The target is a plasmid stabilization system protein of the RelE/ParE family, from Bacillota.

Target sequence: MISYEIIITPRAAADFTELHDYIAGVLCSPETAFAYINALQTELNTLSQMPERIRPIESEPWHSKSIRRILIKNFYAYYLISKDDCCVYVVSIIYSKRDQLKQLETIKSTLPK

Starting nanobody, numbered sequentially along the chain: EVQLVESGGGLVQPGGSLRLSCAASGFTFSIFAMYWVRQAPGKGLEWVATISYDGSNKYYVDSVKGRFTISRDNAKKSLYLQMNSLRAEDTAVYYCARGESINPRPSYRRLRFDYRGQGTLVTVSS

Folding the sequences together gives this model.
Amino acid sequence: MISYEIIITPRAAADFTELHDYIAGVLCSPETAFAYINALQTELNTLSQMPERIRPIESEPWHSKSIRRILIKNFYAYYLISKDDCCVYVVSIIYSKRDQLKQLETIKSTLPK
Amino acid sequence: EVQLVESGGGLVQPGGSLRLSCAASGFTFSIFAMYWVRQAPGKGLEWVATISYDGSNKYYVDSVKGRFTISRDNAKKSLYLQMNSLRAEDTAVYYCARGESINPRPSYRRLRFDYRGQGTLVTVSS
């Protein structure tokens, strides 16, 4: 059974920071921010096993880039798999009720070709 | 902006101890694995220790096992390296580094980090 290393891209790191800062600052609850972020990371860590269980997004340009997504809590985590590296690259974390296509356009140029 | 500031280095005799600290700011410290790496004079970077984002997994290069302990305090955004039984070959500039992986592998196969601090010098000499 192949175990994948899960890599946080710069954009996904920024998405995590934005979420943490929102919870800690606006809601005045750094303890709640830590707990929520840790819960998201625990669920992301499940992609270390069988990350291909979820098919690529059907629409282009995402399908040809083999971009997949998984729903974790109230967020979609967008990722791609590098079998050669045994890595899963988390490319973005997007609140599930936002316009997904609009948000993904902001990262299109940072995705592999 | 991401900042990592190491401290706690100094001159120590063989067999002595030092505790290194790394203060992190400008990012969500608790989501990242962290590393200690070191650079001896005229040498390349050497991986020393890894700690997972929640501190549950710790890994060490063989030459420091049993002597060094990595730890972290996510509430204080701080990373630590307790160095005991120091030897002359431990003389180096020590850097803390932010890992790109949330579940770093236990082996040395691939060390993935994107930022490191300015370093703190540890000199082990009689």
């Amino acid at each position: 059974m192949i175990s994948y290393e899960i890599i946080i891209t710069p954009r996904a790191a920024a998405d995590f920071t934005e979420l943490h800062d929102y919870i800690a600052g606006v809601l005045c609850s750094p303890e709640t921010a830590f707990a929520y972020i840790n819960a998201l990371q625990t669920e992301l860590n499940t992609l270390s096993q069988m990350p291909e269980r979820i098919r690529p997004i059907e629409s282009e340009p995402w399908h040809s880039k083999s971009i997949r997504r998984i729903l974790i809590k109230n967020f979609y985590a967008y990722y791609l798999i590098s079998k050669d590296d045994c890595c899963v690259y988390v490319v973005s974390i997007i609140y599930s009720k936002r316009d997904q296509l609009k948000q993904l356009e902001t990262i299109k140029s940072t995705l592999p070709k | 902006e991401v900042q990592l500031v190491e401290s706690g280095g100094g001159l120590v005799q063989p067999g002595g101890s030092l505790r290194l600290s790394c203060a992190a700011s400008g990012f969500t410290f608790s989501i990242f694995a962290m590393y200690w790496v070191r650079q001896a004079p005229g040498k390349g970077l050497e991986w020393v220790a890894t700690i997972s984002y929640d501190g549950s997994n710790k890994y060490y290069v063989d030459s420091v096992k049993g002597r060094f302990t990595i730890s972290r305090d996510n509430a204080k955004k701080s990373l630590y390296l307790q160095m005991n039984s120091l030897r002359a070959e431990d003389t180096a500039v020590y850097y803390c580094a932010r890992g790109e992986s949330i579940n770093p592998r236990p082996s040395y196969r691939r060390l993935r980090f994107d930022y490191r601090g300015q370093g703190t010098l540890v000199t082990v000499s009689s």

All structures and binding effects here are computed rather than measured, and may be mistaken.

## Mutant 1: F32Y and I102Y

Problem: Binder F32, in CDR1, rests against target A13. Binder I102, in CDR3, pairs its backbone with target I6 and nestles against target I6, I8 and L44. Do F32Y and I102Y leave binding unchanged?

Solution: No, predicted binding falls sharply, and the starting design remains the incumbent. The mutant cannot be placed reliably. Tyrosine may be too bulky or polar for one of these hydrophobic spots.

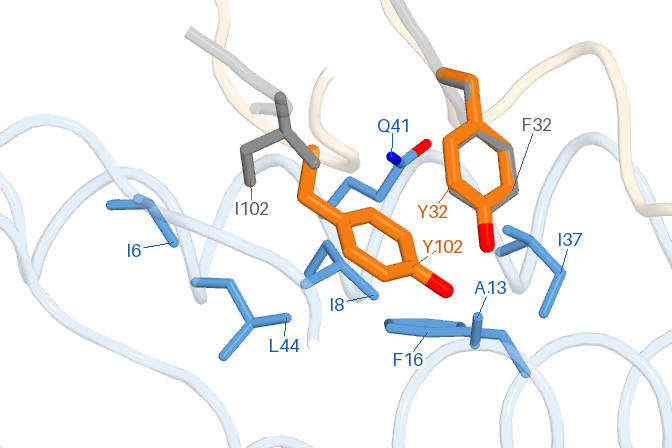
I102Y and F32Y overlaid on the incumbent's pose near target I6, I8, A13 and L44, with old side chains gray, new ones orange and target residues blue. Dashes in these pictures mark polar contacts in a single prediction; only those that persist from model to model count as bonds in the text.

## Mutant 2: S101G and R105G

Problem: In CDR3, S101 hydrogen-bonds to target E5 and the backbone of target I6. Binder R105 touches target E5 and bonds to the target backbone at S3 and C86. How should S101G with R105G rank against the incumbent?

Solution: Far below it in predicted binding. No dependable complex emerges. Two glycines remove the bonding side chains and probably loosen the loop.

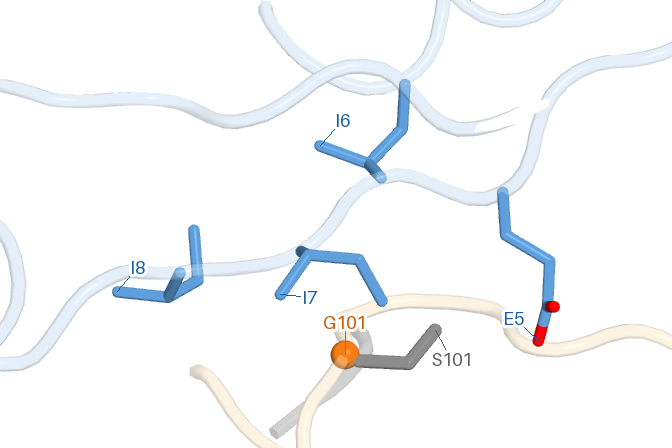
S101G beside target E5, I6, I7 and I8.

## Mutant 3: S101T and P106G

Problem: Binder S101 bonds to target E5 and I6, while P106, also in CDR3, has no lasting target contact. Up, down or flat: where do S101T and P106G send binding?

Solution: Steeply down, the prediction says, with the binding mode unresolved. Threonine's extra methyl might crowd the target strand, or losing proline might relax a useful bend.

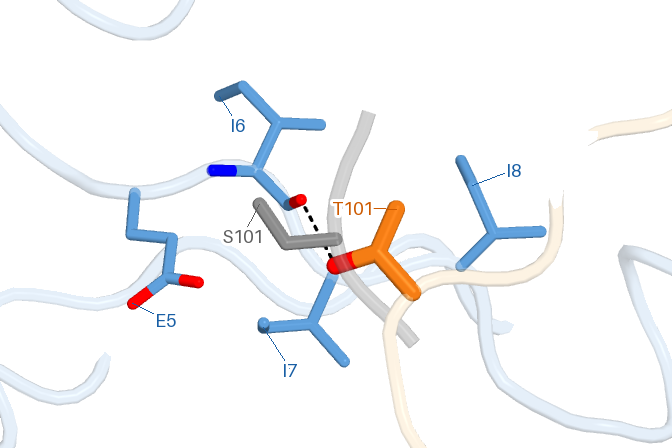
S101T alongside target residues E5 to I8.

## Mutant 4: S101V

Problem: Suppose S101V alone removes the hydroxyl that bonds to target E5 and I6. Does the nanobody become a poorer binder?

Solution: Yes, it is predicted to be much poorer, and it finds no convincing placement. Valine cannot make serine's side-chain hydrogen bonds, and its branched shape may also fit badly.

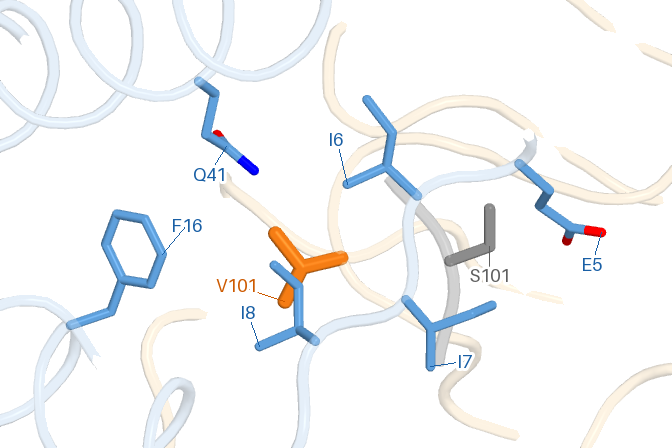
S101V superimposed on the incumbent's pose near target E5, I6, I7 and I8.

## Mutant 5: N103S and R110E

Problem: In CDR3, N103 hydrogen-bonds to target N45 and the target backbone at Y4 and I6. Binder R110 forms a salt bridge with target D85. Would N103S and R110E hurt binding?

Solution: Yes, they are predicted to hurt badly. No trustworthy complex results. Serine may be too short to replace asparagine's bonds, and glutamate may repel target D85, but the effects cannot be separated.

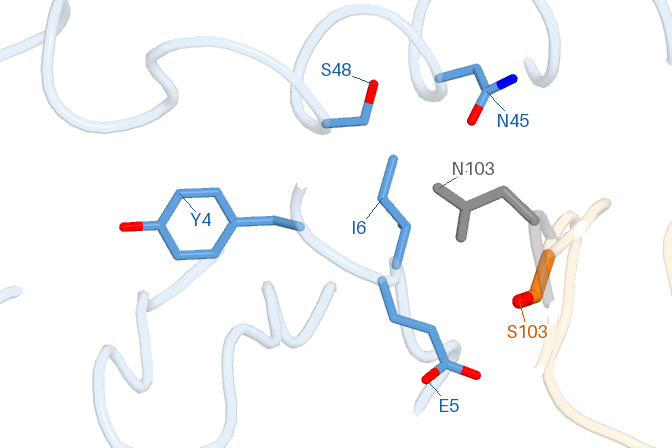
N103S overlaid on the incumbent's pose near target Y4, E5, I6 and N45.

## Mutant 6: I31Q and F32S

Problem: In CDR1, I31 lies against target F16, I37 and Q41, its backbone bonding to the last, while binder F32 meets target A13. How does binding shift with I31Q and F32S?

Solution: It is expected to weaken greatly, and the nanobody's position becomes uncertain. Two polar side chains probably cover this largely hydrophobic helical surface poorly.

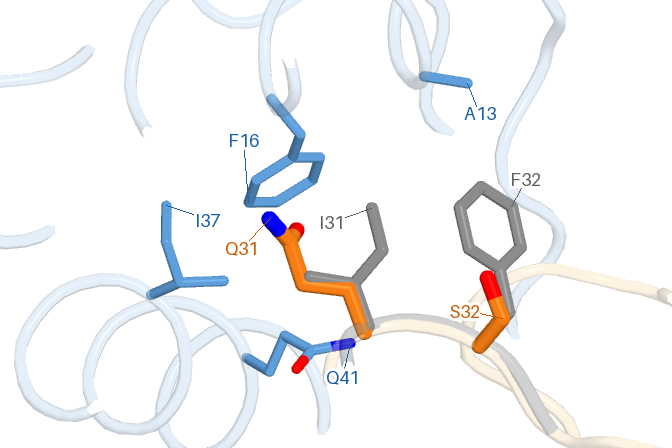
I31Q and F32S superimposed on the incumbent's pose beside target A13, F16, I37 and Q41.

## Mutant 7: E100K and R105P

Problem: In CDR3, E100 pairs backbone to backbone with target I8, and binder R105 reaches target S3, E5 and C86. Is binding the same with E100K and R105P?

Solution: No, predicted binding rises, and this mutant becomes the incumbent. K100 keeps the backbone bond, P105 only grazes target E5, and binder R112 trades contact with target I7 for a salt bridge to target E5. Lysine may suit the acidic neighborhood, or proline may steady the loop; neither is tested alone.

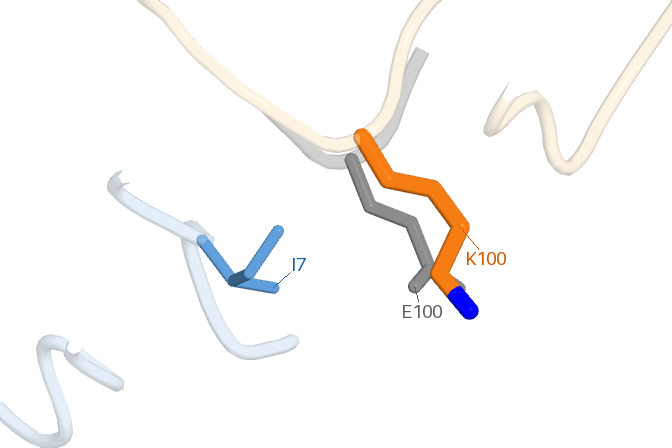
E100K next to target I7.

## Mutant 8: S101T

Problem: In the new incumbent, S101 touches and hydrogen-bonds to target E5. Where should S101T alone rank?

Solution: Below the incumbent in computed binding. T101 keeps those contacts, but binder N103 loses its bond to the target Y4 backbone and its packing against target E5 and I6. The added methyl seems to displace the neighboring stretch of loop.

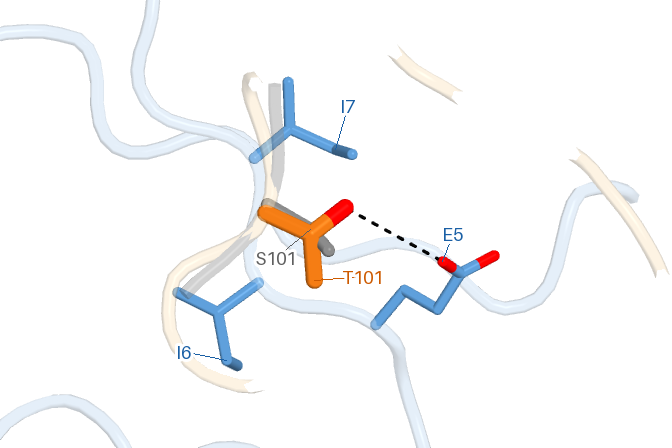
S101T with target E5, I6 and I7.

## Mutant 9: S101T and P105G

Problem: Binder S101 bonds to target E5, which binder P105 just brushes. Is binding up, down or flat with S101T and P105G?

Solution: Down, by prediction. T101 leans on target I7 instead of bonding to E5, and G105 makes no persistent contact. Any flexibility that glycine adds appears insufficient to accommodate threonine.

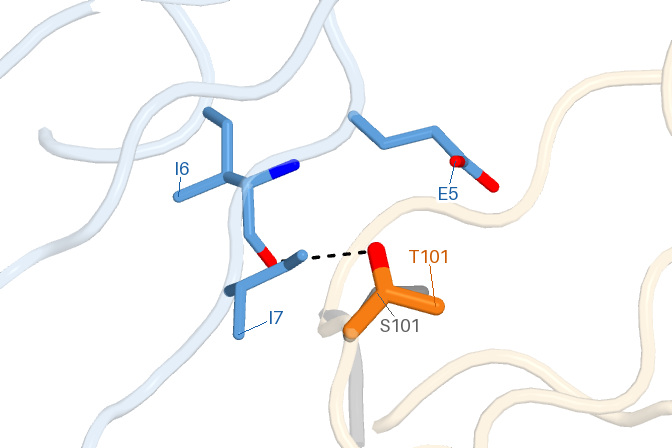
S101T facing target E5, I6 and I7.

## Mutant 10: D54S and N103L

Problem: Binder D54, in CDR2, skims target N38, while binder N103 hydrogen-bonds to target Y4, I6 and N45. Suppose D54S and N103L are present: is this a poorer binder?

Solution: Yes, a poorer one as modelled. S54 has no stable contact, L103 merely rests against target N45, and binder I102 loses touch with that residue. Leucine's inability to replace asparagine's hydrogen bonds is a plausible cause, though D54S may contribute.

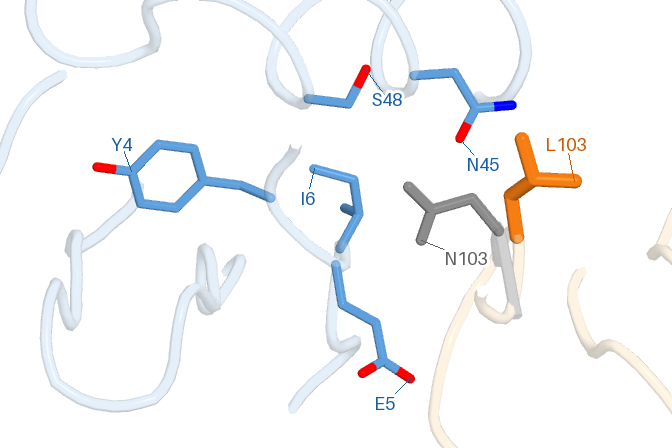
N103L among target Y4, E5, I6, N45 and S48.

## Mutant 11: R110K

Problem: In the incumbent, CDR3 residue R110 makes only glancing contact with target D85. Would R110K hurt how the nanobody sticks?

Solution: No real effect is predicted, and the incumbent keeps arginine. Lysine meets target D85 just as lightly. Keeping the charge at a marginal contact probably changes little.

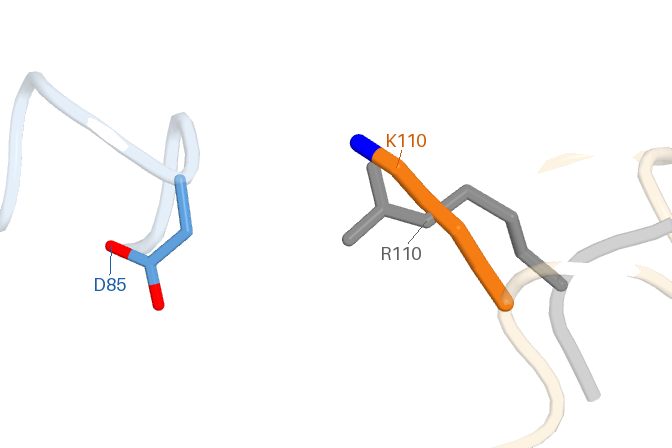
R110K near target D85.

## Mutant 12: S101T and D114E

Problem: Binder S101 bonds to target E5, whereas CDR3 residue D114 has no regular partner on the target. How would binding move with S101T and D114E?

Solution: It is predicted to weaken severely, leaving no well-defined complex. Threonine is already unfavorable alone, but the contacts do not explain the larger loss with D114E.

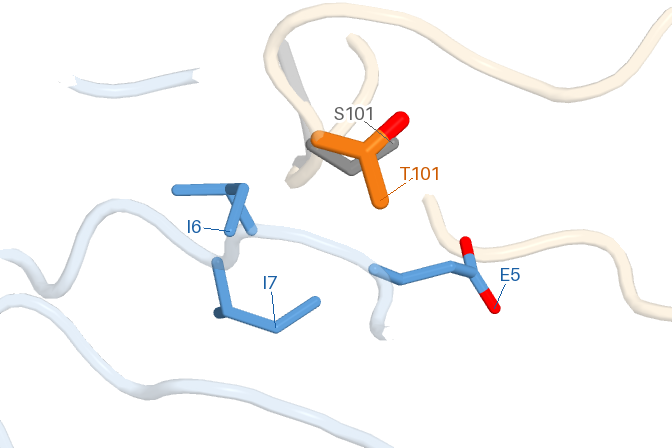
S101T close to target E5, I6 and I7.

## Mutant 13: Y53W and S101F

Problem: Binder Y53, in CDR2, lies against target N38 and Q41 and hydrogen-bonds to target T42. Binder S101 bonds to target E5. Do Y53W and S101F leave binding as it is?

Solution: No, computed binding drops a long way, with no credible bound arrangement. Both mutations trade a bonding hydroxyl for bulk. Phenylalanine probably overfills a spot where even threonine fares poorly, so tryptophan's own effect is unclear.

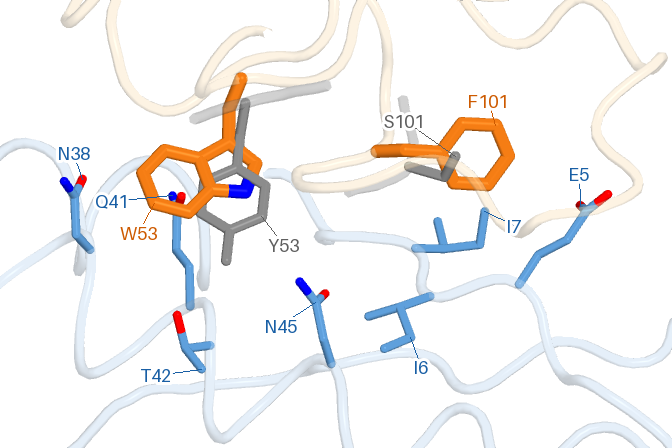
Y53W and S101F with target E5, I6, N38, Q41 and T42.

## Mutant 14: I102M

Problem: Binder I102 pairs with the target I6 backbone and contacts target I6, I8, Q41, L44 and N45. How does I102M rank against the incumbent?

Solution: Above it in predicted binding, so the mutation is carried forward. M102 keeps all those contacts except target N45. Binder S30 gains hydrogen bonds to target Q41 as binder I31 loses its own, and binder S101 now touches target I7. Binder T28 and S30 leave target H20 and F34, respectively. Flexible, unbranched methionine may fit better between strand and helix, letting CDR1 resettle.

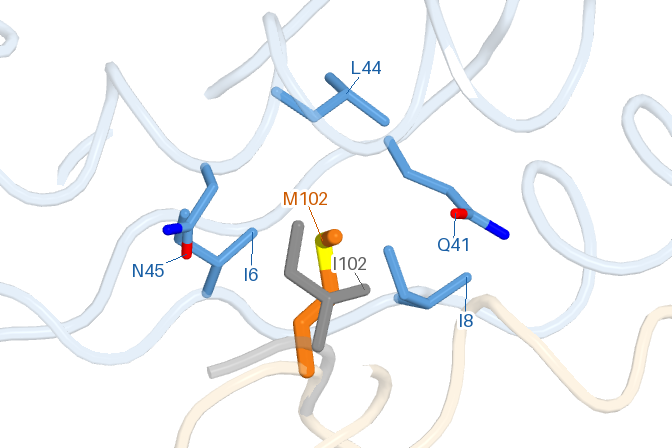
I102M amid target I6, I8, Q41, L44 and N45.

## Mutant 15: I31V

Problem: Binder I31 now sits against target F16 and Q41. Up, down or flat: what does I31V do to binding?

Solution: About flat in the prediction, and the incumbent retains isoleucine. Valine keeps both contacts and also meets target I8, suggesting that a slightly smaller hydrophobic side chain serves equally well.

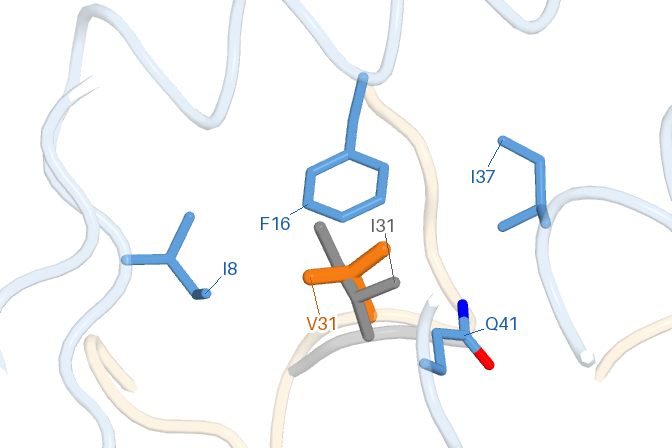
I31V beside target I8, F16, I37 and Q41.

## Mutant 16: T28V and R112K

Problem: Binder T28, in CDR1, lightly brushes target F16, T17 and I37. Binder R112, in CDR3, forms a salt bridge with target E5. Given T28V and R112K, does the nanobody bind more poorly?

Solution: No, it is predicted to bind better, and both mutations are kept. V28 settles against target F16, while K112 preserves the salt bridge. Replacing threonine's hydroxyl with a methyl plausibly suits the aromatic ring, although either mutation could supply the gain.

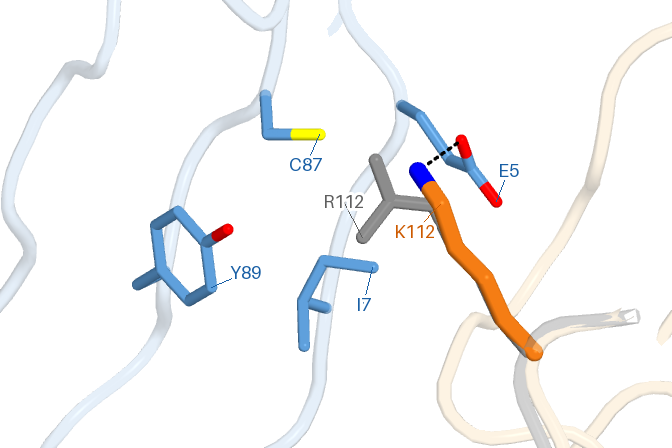
R112K with target E5, I7, C87 and Y89.

## What the predictions favor

Mutant 16 is the best design overall. It carries T28V, E100K, I102M, R105P and R112K, has a confidently modelled interface, and ranks far above the start in predicted binding.

Final sequence: EVQLVESGGGLVQPGGSLRLSCAASGFVFSIFAMYWVRQAPGKGLEWVATISYDGSNKYYVDSVKGRFTISRDNAKKSLYLQMNSLRAEDTAVYYCARGKSMNPPPSYRRLKFDYRGQGTLVTVSS

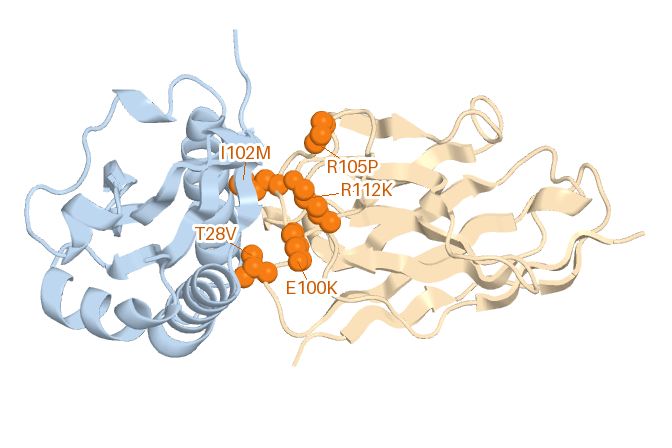
The whole final complex, with the target pale blue, the binder pale orange and side chains that differ from the start as orange spheres.

The predictions favor a CDR3 that runs along the target's strand, with binder positions 100 and 102 making backbone hydrogen bonds to target I8 and I6. Position 102 suits a flexible hydrophobic side chain reaching toward target L44, with methionine preferred over isoleucine. Target E5 is best met by serine at binder 101 and a positive side chain at 112. Lysine at 100 and proline at 105 are favored as a pair.

Against the helices, the favored binder offers aliphatic side chains at 28 and 31 to target F16, and a hydrogen bond from S30 to target Q41. It keeps the aromatic F32 against target I8, and Y53 against target Q41 and N45.

The clearest thing to avoid is replacing binder S101, since even threonine lowers predicted binding. Paired mutations give less certain warnings against glycines in CDR3, polar replacements at 31 and 32, tyrosine at 102, and serine or leucine at 103, although N103 is not among the final design's main contacts.